# Fitting a minibinder to a DUF3592 domain

A phenylalanine sits on one strand of our target, a large aromatic ring in a neighborhood of serines and aspartates. The target is a DUF3592 domain-containing protein from Acidobacteriota, and we approach it with an 86-residue minibinder.

The target sequence, which may be one domain of the protein: MPFLARFRRSKEDPEIARRALLLRAGRLGEATVLGTDPDSEGNLMLSYSYTIGGVDYQSFQSLDAAQLQRQHDYLPGATVPLRYDPHRPANSVVV

The starting binder: SKIEKEIEKIEEKLKEAIKEPFEELKKEGKLKPDVTLDKVHDILLEYGKNFALPISKLFSEEDRKLQMKMMEAAKKALKEIREVLQ

A model of the two together, with the target as the first chain:
Amino acid sequence: MPFLARFRRSKEDPEIARRALLLRAGRLGEATVLGTDPDSEGNLMLSYSYTIGGVDYQSFQSLDAAQLQRQHDYLPGATVPLRYDPHRPANSVVV
Amino acid sequence: SKIEKEIEKIEEKLKEAIKEPFEELKKEGKLKPDVTLDKVHDILLEYGKNFALPISKLFSEEDRKLQMKMMEAAKKALKEIREVLQ
């Protein structure tokens, strides 16, 4: 039997897998948009804040293609849908 | 160990990468009074694993560009650490 070559390559970016799981199975919440800014590579990054169980969280994420087409949903001060892990609420994604 | 040494290099590289935005935030009075470079470095290493940053605990005033610059460096360091541990 041939051994499968050990690959350092992954078929799926861990960040893409993380977002997919949260969008599929995460608990629904709400976040407040703080703003959008390009990162050092030119990717548009969404900054947001949210409160779960009395704890304040702030995070940012890249906008995917679908979100870029809905970019007008992400103006500063807007309330947007959030998916988060109820066991680790720091783990979140804006819809 | 060899793995620990590689991780220490990555963590030190993160500290160097955040130094400039940290000093700029300090100069502009946007850090809370007791916040040091080491504190920011430790929190970025911890919170990079958790995908959110408790920015309100570190900053007296928001500066999304400088804060994002620090977070980019932290996410890069986390990716490199994961590669070493695999």

Every structure and binding outcome here comes from a computer's prediction, and none is measured. Each design is made from the best one so far, which we call the parent. Substituted residues always belong to the binder, and the residues they touch belong to the target.

## The binder's loop and third helix

We begin with glutamate in place of Asn50 and asparagine in place of Ala52, both in the loop. The starting binder has no reliable placement on the target, so neither old residue has contacts to describe. Predicted affinity is essentially unchanged. The binder remains unplaced, and we keep the starting sequence.

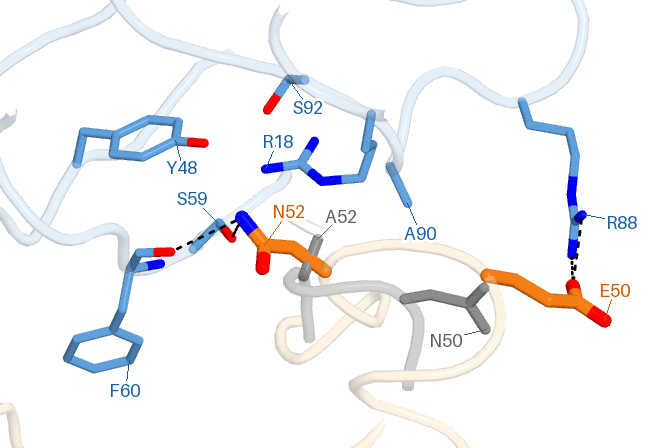
Glu50 and Asn52 near target Arg18, Ser59 and Ala90, with the old binder laid onto the new pose, old side chains gray, new ones orange and target residues blue. The close-ups each come from a single predicted structure, whose polar contacts are dashed; the discussion ignores those that don't recur across predictions.

Next comes glycine in place of Phe51, with arginine in place of Lys75 on the third helix, again with no earlier contacts to consult. This design is a far better predicted binder and becomes the parent. We now have a defined complex, in which Arg75 lies against target Phe60 and hydrogen bonds to its backbone and to Ser59. Gly51 only grazes target Ser59 and Ala90. Glycine may let the loop settle against the target while arginine anchors the helix, but we cannot divide the credit.

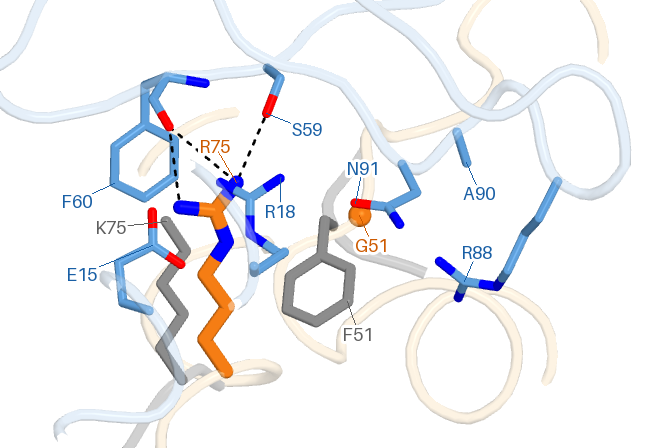
The Gly51 and Arg75 substitutions with target Ser59, Phe60 and Ala90.

Now consider proline in place of Gly51, valine in place of Ala52, glutamate in place of Met68 and arginine in place of Lys76. Beside the lightly touching glycine, Ala52 nestles among target Tyr50, Tyr57, Ser59 and Ala90. Met68 rests on Asp37, Asp39 and Phe60, and Lys76 hydrogen bonds to Ser40. The combination is computed to be strongly unfavorable, leaving no trustworthy complex. A stiffer, bulkier loop could be responsible, as could an acid beside two target aspartates.

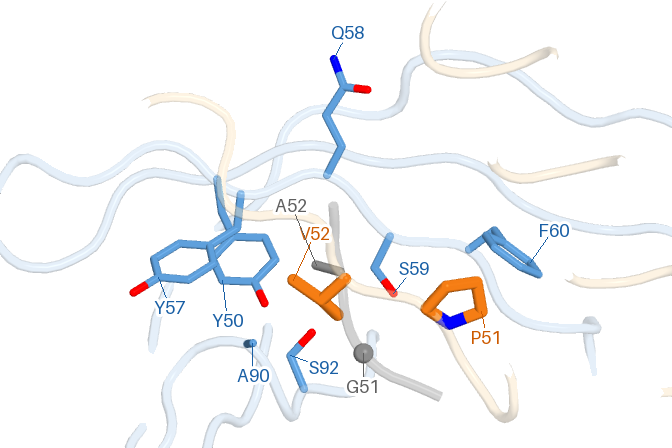
The Pro51 and Val52 substitutions with target Tyr50, Tyr57 and Ala90.

Within the loop, we try glutamate in place of Asn50, leucine in place of Gly51, arginine in place of Leu53 and asparagine in place of Ile55. Asn50 touches target Arg18, while Leu53 and Ile55 pair their backbones with Gln58 and Asp56. Predicted affinity is much lower, and the placement becomes uncertain. Backbone pairing depends on the loop's shape, which these substitutions may disturb.

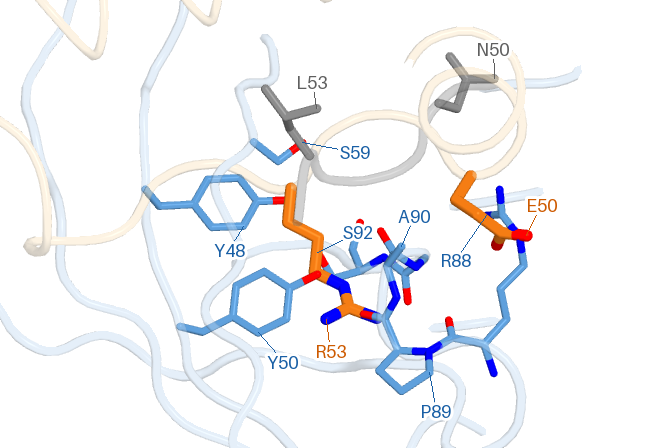
The Glu50 and Arg53 substitutions, overlaid on the parent's pose, with target Tyr50, Ser59 and Ala90.

On the helix, take alanine in place of Met68 and arginine in place of Glu72. Met68 covers target Phe60, and Glu72 hydrogen bonds to Ser40 while sitting near the like charge of Asp39. The design is far inferior by the score and has no dependable docking position. Any relief of charge repulsion seems outweighed, perhaps by the loss of methionine's packing.

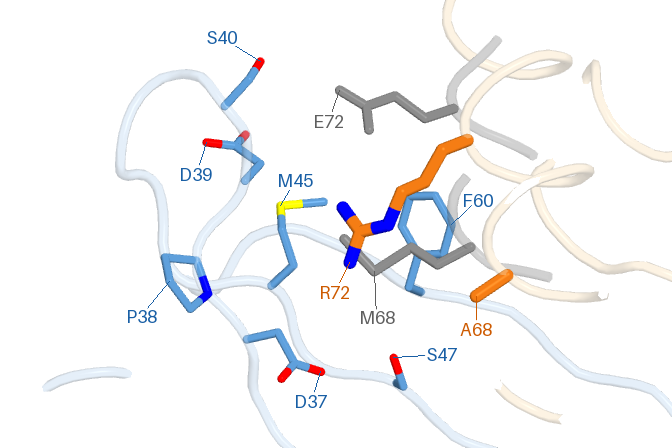
The Ala68 and Arg72 substitutions with target Asp39, Ser40 and Phe60.

The next design has aspartate in place of both Met68 and Glu72, leucine in place of Tyr47 and glutamine in place of Asn50. The first pair flanks target Asp39, while Tyr47 touches Ala90 and Asn50 touches Arg18. Together they are predicted to be very harmful. No clear complex forms in the model, plausibly because short acids offer little packing and face an acidic surface.

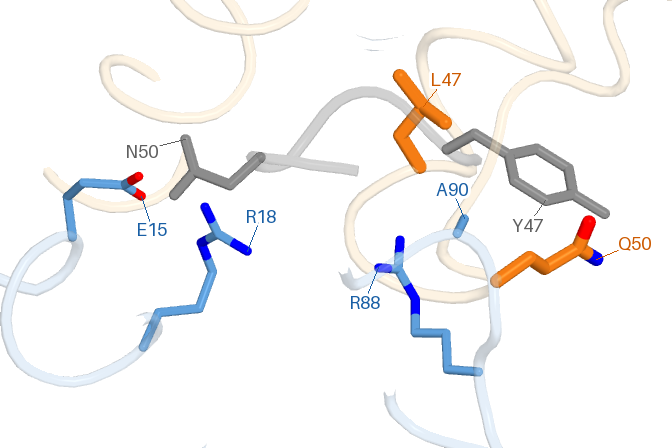
The Leu47 and Gln50 substitutions, overlaid on the parent's pose, with target Arg18 and Ala90.

## The target's aspartates and neighboring strands

What about arginine in place of Ala52, aspartate in place of Glu62, tryptophan in place of Arg64 and lysine in place of Glu72? Ala52 sits by the target's tyrosines, Glu62 touches Leu34, Arg64 forms a salt bridge with Asp37, and Glu72 bonds to Ser40. We get a much poorer predicted binder that cannot be placed reliably. Crowding at position 52 and the missing salt bridge are both candidates.

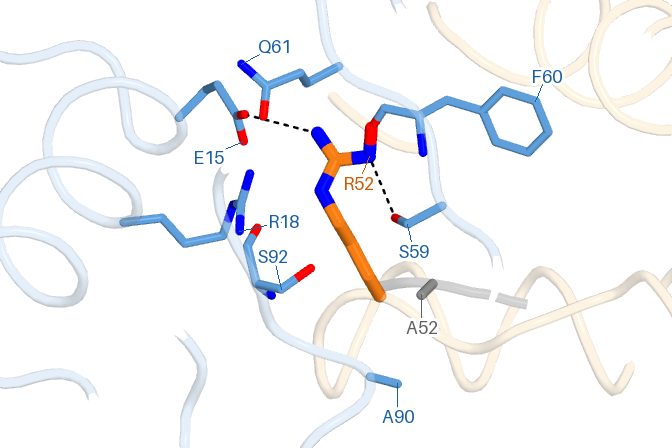
The Arg52 substitution with target Ser59, Phe60 and Ala90.

Here we put glutamine in place of Asn50, arginine in place of Ser56, tyrosine in place of Arg75 and serine in place of Lys76. The old residues meet target Arg18, Asp56, Phe60 and Ser40, respectively. This set is computed to be highly unfavorable, and the interface is no longer defined. One possible cause is that tyrosine cannot reproduce arginine's hydrogen bonds.

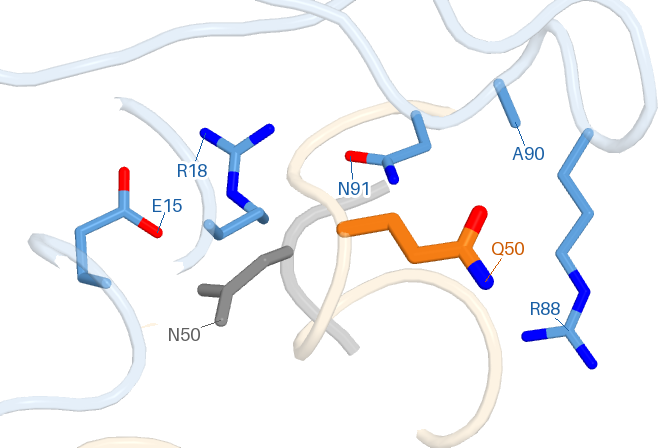
The Gln50 substitution with target Glu15, Arg18 and Arg88.

Arginine in place of Ser56 returns, now with tyrosine in place of Met71. Ser56 hydrogen bonds to the backbone of target Asp56, and Met71 lies across Gln58, Ser59 and Phe60. Predicted affinity is lower, although the complex holds. Arg56 merely leans on Asp56, while Tyr71 touches Phe60 and bonds to its backbone. Binder Ile55 also loses its bond to target Asp56, and Arg75 its bond to Ser59, so the larger side chains may nudge the binder off the strand.

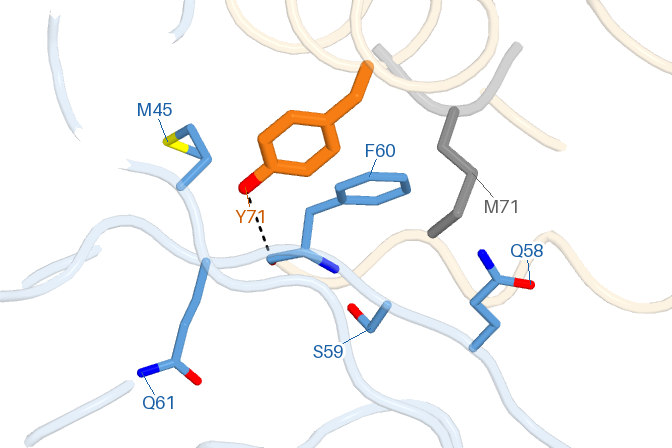
The Tyr71 substitution with target Gln58, Ser59 and Phe60.

Another design carries histidine in place of Ala52, glutamine in place of Arg64, methionine in place of Arg75 and phenylalanine in place of Arg82. Ala52 adjoins target Tyr57, Arg64 pairs with Asp37, Arg75 bonds to Ser59, and Arg82 just brushes Pro14. By the score it is greatly inferior, with no convincing placement. Enlarging the alanine while removing two hydrogen-bonding arginines probably weakens several anchors at once.

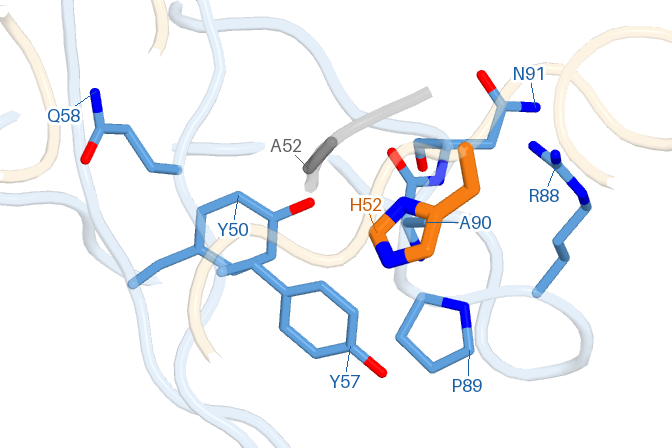
The His52 substitution, overlaid on the parent's pose, with target Tyr50, Tyr57 and Ala90.

Now take leucine in place of Phe59 and lysine in place of Arg64. The binder's Phe59 has no lasting target contact, whereas Arg64 engages Asp37, Ser47 and the backbone of Leu34. The pair is predicted to be severely harmful, and the docking becomes unreliable. Lysine keeps the charge but lacks arginine's broad hydrogen-bonding group. Phe59 might also support the binder's own fold, and the contacts cannot settle which matters.

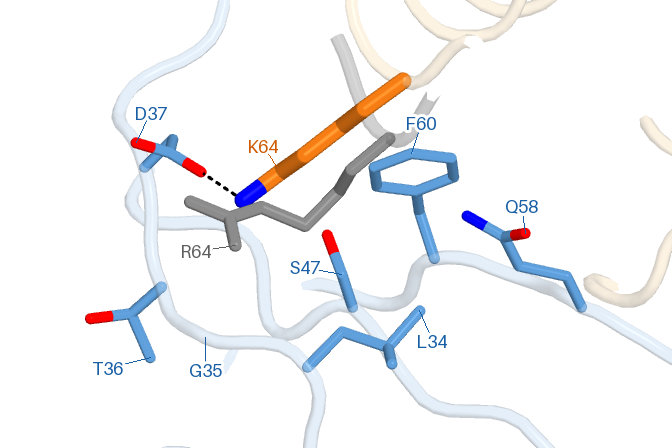
The Lys64 substitution with target Leu34, Asp37 and Ser47.

## Around the target's Gln58

We turn to isoleucine in place of Gln67 and glutamate in place of Arg82. Gln67 hydrogen bonds to target Gln58, and Arg82 scarcely reaches Pro14. Predicted affinity is much higher, and both substitutions pass into the new parent. Ile67 packs against Gln58, while Glu82 makes no persistent contact. Nonpolar packing may be worth more here than a hydrogen bond that competes with water, though the charge reversal could contribute too.

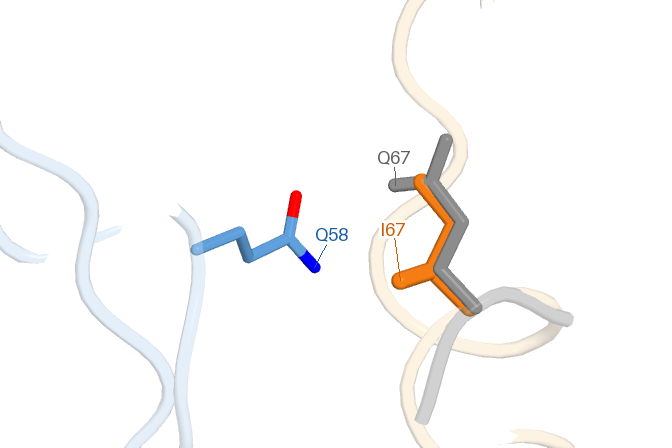
The Ile67 substitution with target Gln58.

From this parent we try asparagine in place of Leu53, proline in place of Ile55, glutamine in place of Ile67 and leucine in place of Met71. All the old residues contact target Gln58, and Ile55 also pairs with the backbone of Asp56. The result is a far poorer predicted binder whose position is unresolved. Proline has no backbone amide hydrogen and may spoil the pairing, on top of any cost of giving up Ile67.

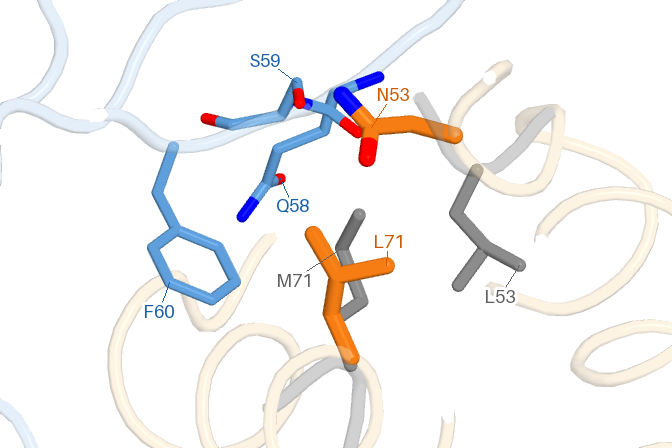
The Asn53 and Leu71 substitutions, overlaid on the parent's pose, with target Gln58, Ser59 and Phe60.

Next we have leucine in place of Pro54, alanine in place of Ile55, serine in place of Glu62 and arginine in place of Lys76. Pro54 rests on target Tyr57, and Ile55 on Asp56 and Gln58. Glu62 skims Leu34 and Gln58, and Lys76 bonds to Ser40. The design is computed to be very unfavorable and lacks a settled interface. Losing proline's rigidity and its fit against the tyrosine is one reasonable explanation.

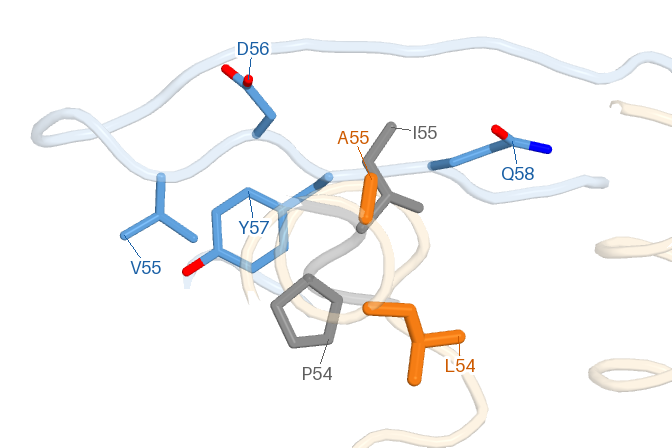
The Leu54 and Ala55 substitutions, overlaid on the parent's pose, with target Asp56, Tyr57 and Gln58.

Back on the helix, consider glutamine in place of Met71 and tyrosine in place of Glu72. Met71 spans target Gln58 to Phe60, and Glu72 contacts Asp39 and Ser40. The pair is predicted to be harmless but brings no gain, so the parent stays. Both new residues touch Phe60, and Gln71 bonds to the backbone of Gln58, while the binder's hydrogen bonds to Ser40 disappear. New contacts appear to balance lost ones.

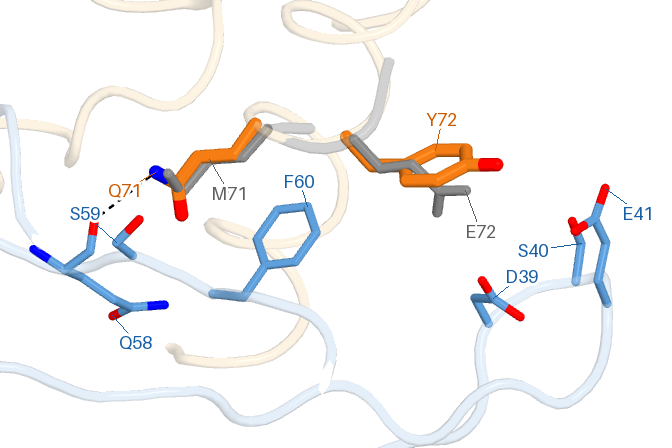
The Gln71 and Tyr72 substitutions with target Ser40, Gln58 and Phe60.

## The loop along the target's strand, and its neighbors

This design has glutamate in place of Lys39, valine in place of Ile43, threonine in place of Ile55 and proline in place of Glu62. The first two sit on the second helix without steady target contacts. Ile55 lies on target Asp56 and Gln58, and Glu62 grazes Leu34 and Gln58. The design is superior by the score, and all four substitutions are carried forward. Thr55 keeps the backbone bond to Asp56, Pro62 hardly touches Gln58, and the other two still make no steady contact. The contacts do not explain the gain, though proline might help preorganize the loop.

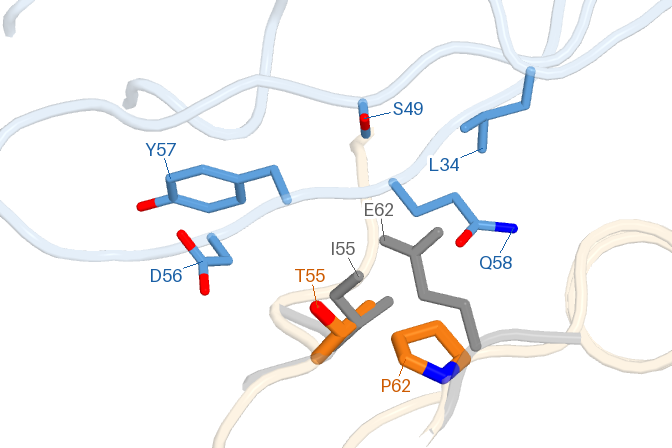
The Thr55 and Pro62 substitutions with target Leu34, Asp56 and Gln58.

Then comes serine in place of Thr55, with glutamate in place of Arg64. Thr55 pairs with target Asp56, and Arg64 bonds to Asp37 and the backbone of Leu34. Predicted affinity is lower. Ser55 preserves the pairing and adds a hydrogen bond, while Glu64 still touches Leu34 and Ser47 but brings negative charge close to Asp37. Trading a salt bridge for repulsion is the likelier cause. The complex survives without arginine here, which hints that replacing binder Phe59 mattered in the earlier lysine design.

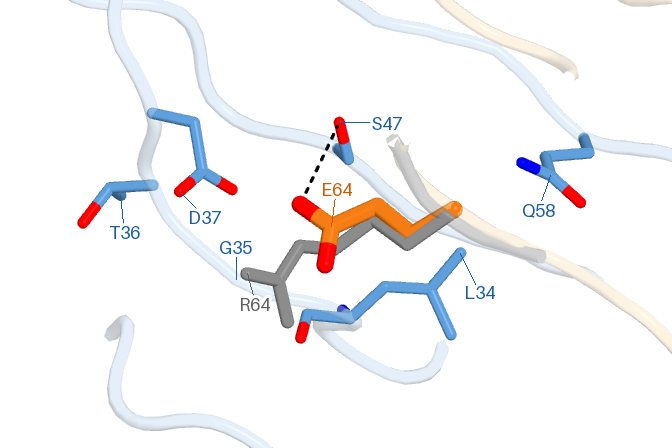
The Glu64 substitution with target Leu34, Asp37 and Ser47.

Suppose we put isoleucine in place of Ala52 and leucine in place of Met68. Ala52 fits against target Tyr50, Tyr57 and Ser59 and shares a backbone bond with Ala90. Met68 touches Asp37, Asp39, Met45 and Phe60. This is a much poorer predicted binder, and it docks differently. Ile52 leaves the tyrosines to lie on Arg88, Ala90 and Asn91, while Leu68 retains only Asp37 and Met45. Isoleucine may be too large for alanine's niche, and leucine too short to reach Phe60.

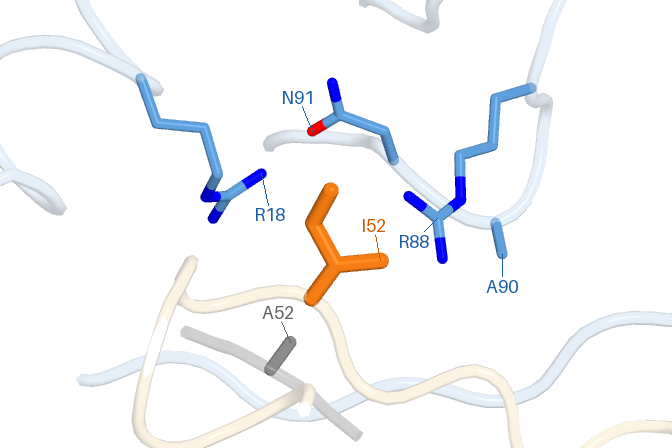
The Ile52 substitution with target Arg88, Ala90 and Asn91, the old binder laid onto the new pose.

We also try valine in place of both Thr55 and Ser60. Thr55 bonds to the backbone of target Asp56, and Ser60 has no regular partner. Predicted affinity is about the same, and the parent is retained. Val55 keeps the bond and adds packing from Asp56 to Gln58, while Val60 gains no steady contact. Extra side-chain packing at position 55 seems to count for little.

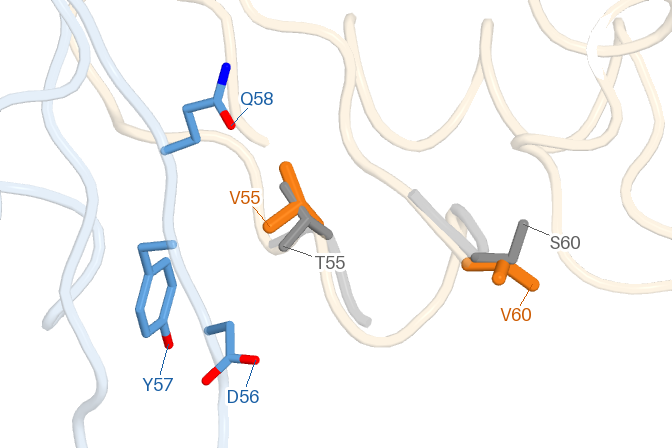
The Val55 and Val60 substitutions with target Asp56, Tyr57 and Gln58.

## The whole interface

The best design overall combines Glu39, Val43, Gly51, Thr55, Pro62, Ile67, Arg75 and Glu82. It is a far better predicted binder than the start, with a confidently modelled interface.

Its sequence: SKIEKEIEKIEEKLKEAIKEPFEELKKEGKLKPDVTLDEVHDVLLEYGKNGALPTSKLFSEPDRKLIMKMMEAARKALKEIEEVLQ

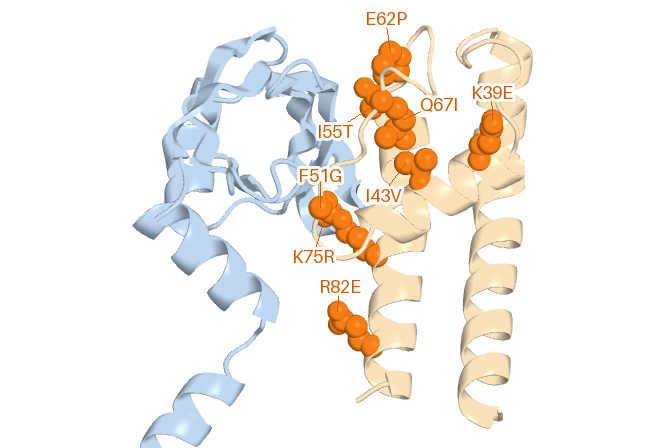
The whole final complex, with the target pale blue, the binder pale orange and side chains that differ from the start as orange spheres.

So what does this target want? The predictions favor a binder loop that pairs its backbone with the target's, joining positions 52, 53 and 55 to target Ala90, Gln58 and Asp56. They favor small residues at its entrance, Gly51 and Ala52, and Pro54 against target Tyr57. Position 55 accepts threonine, valine or isoleucine.

On the third helix, they favor Arg64 beside target Asp37, nonpolar Ile67 against Gln58, long, flexible Met68 reaching Phe60, and Arg75 bonding to Ser59 and the Phe60 backbone. Binder positions 71 and 72 have some latitude, since glutamine and tyrosine together do about as well as methionine and glutamate.

Because the substitutions come in groups, these individual preferences remain inferences. With that caution, the predictions argue against bulk at binder positions 51 and 52, proline at 55, an acid at 64 or 68, and shortening the side chain at 68 that rests on the target's phenylalanine.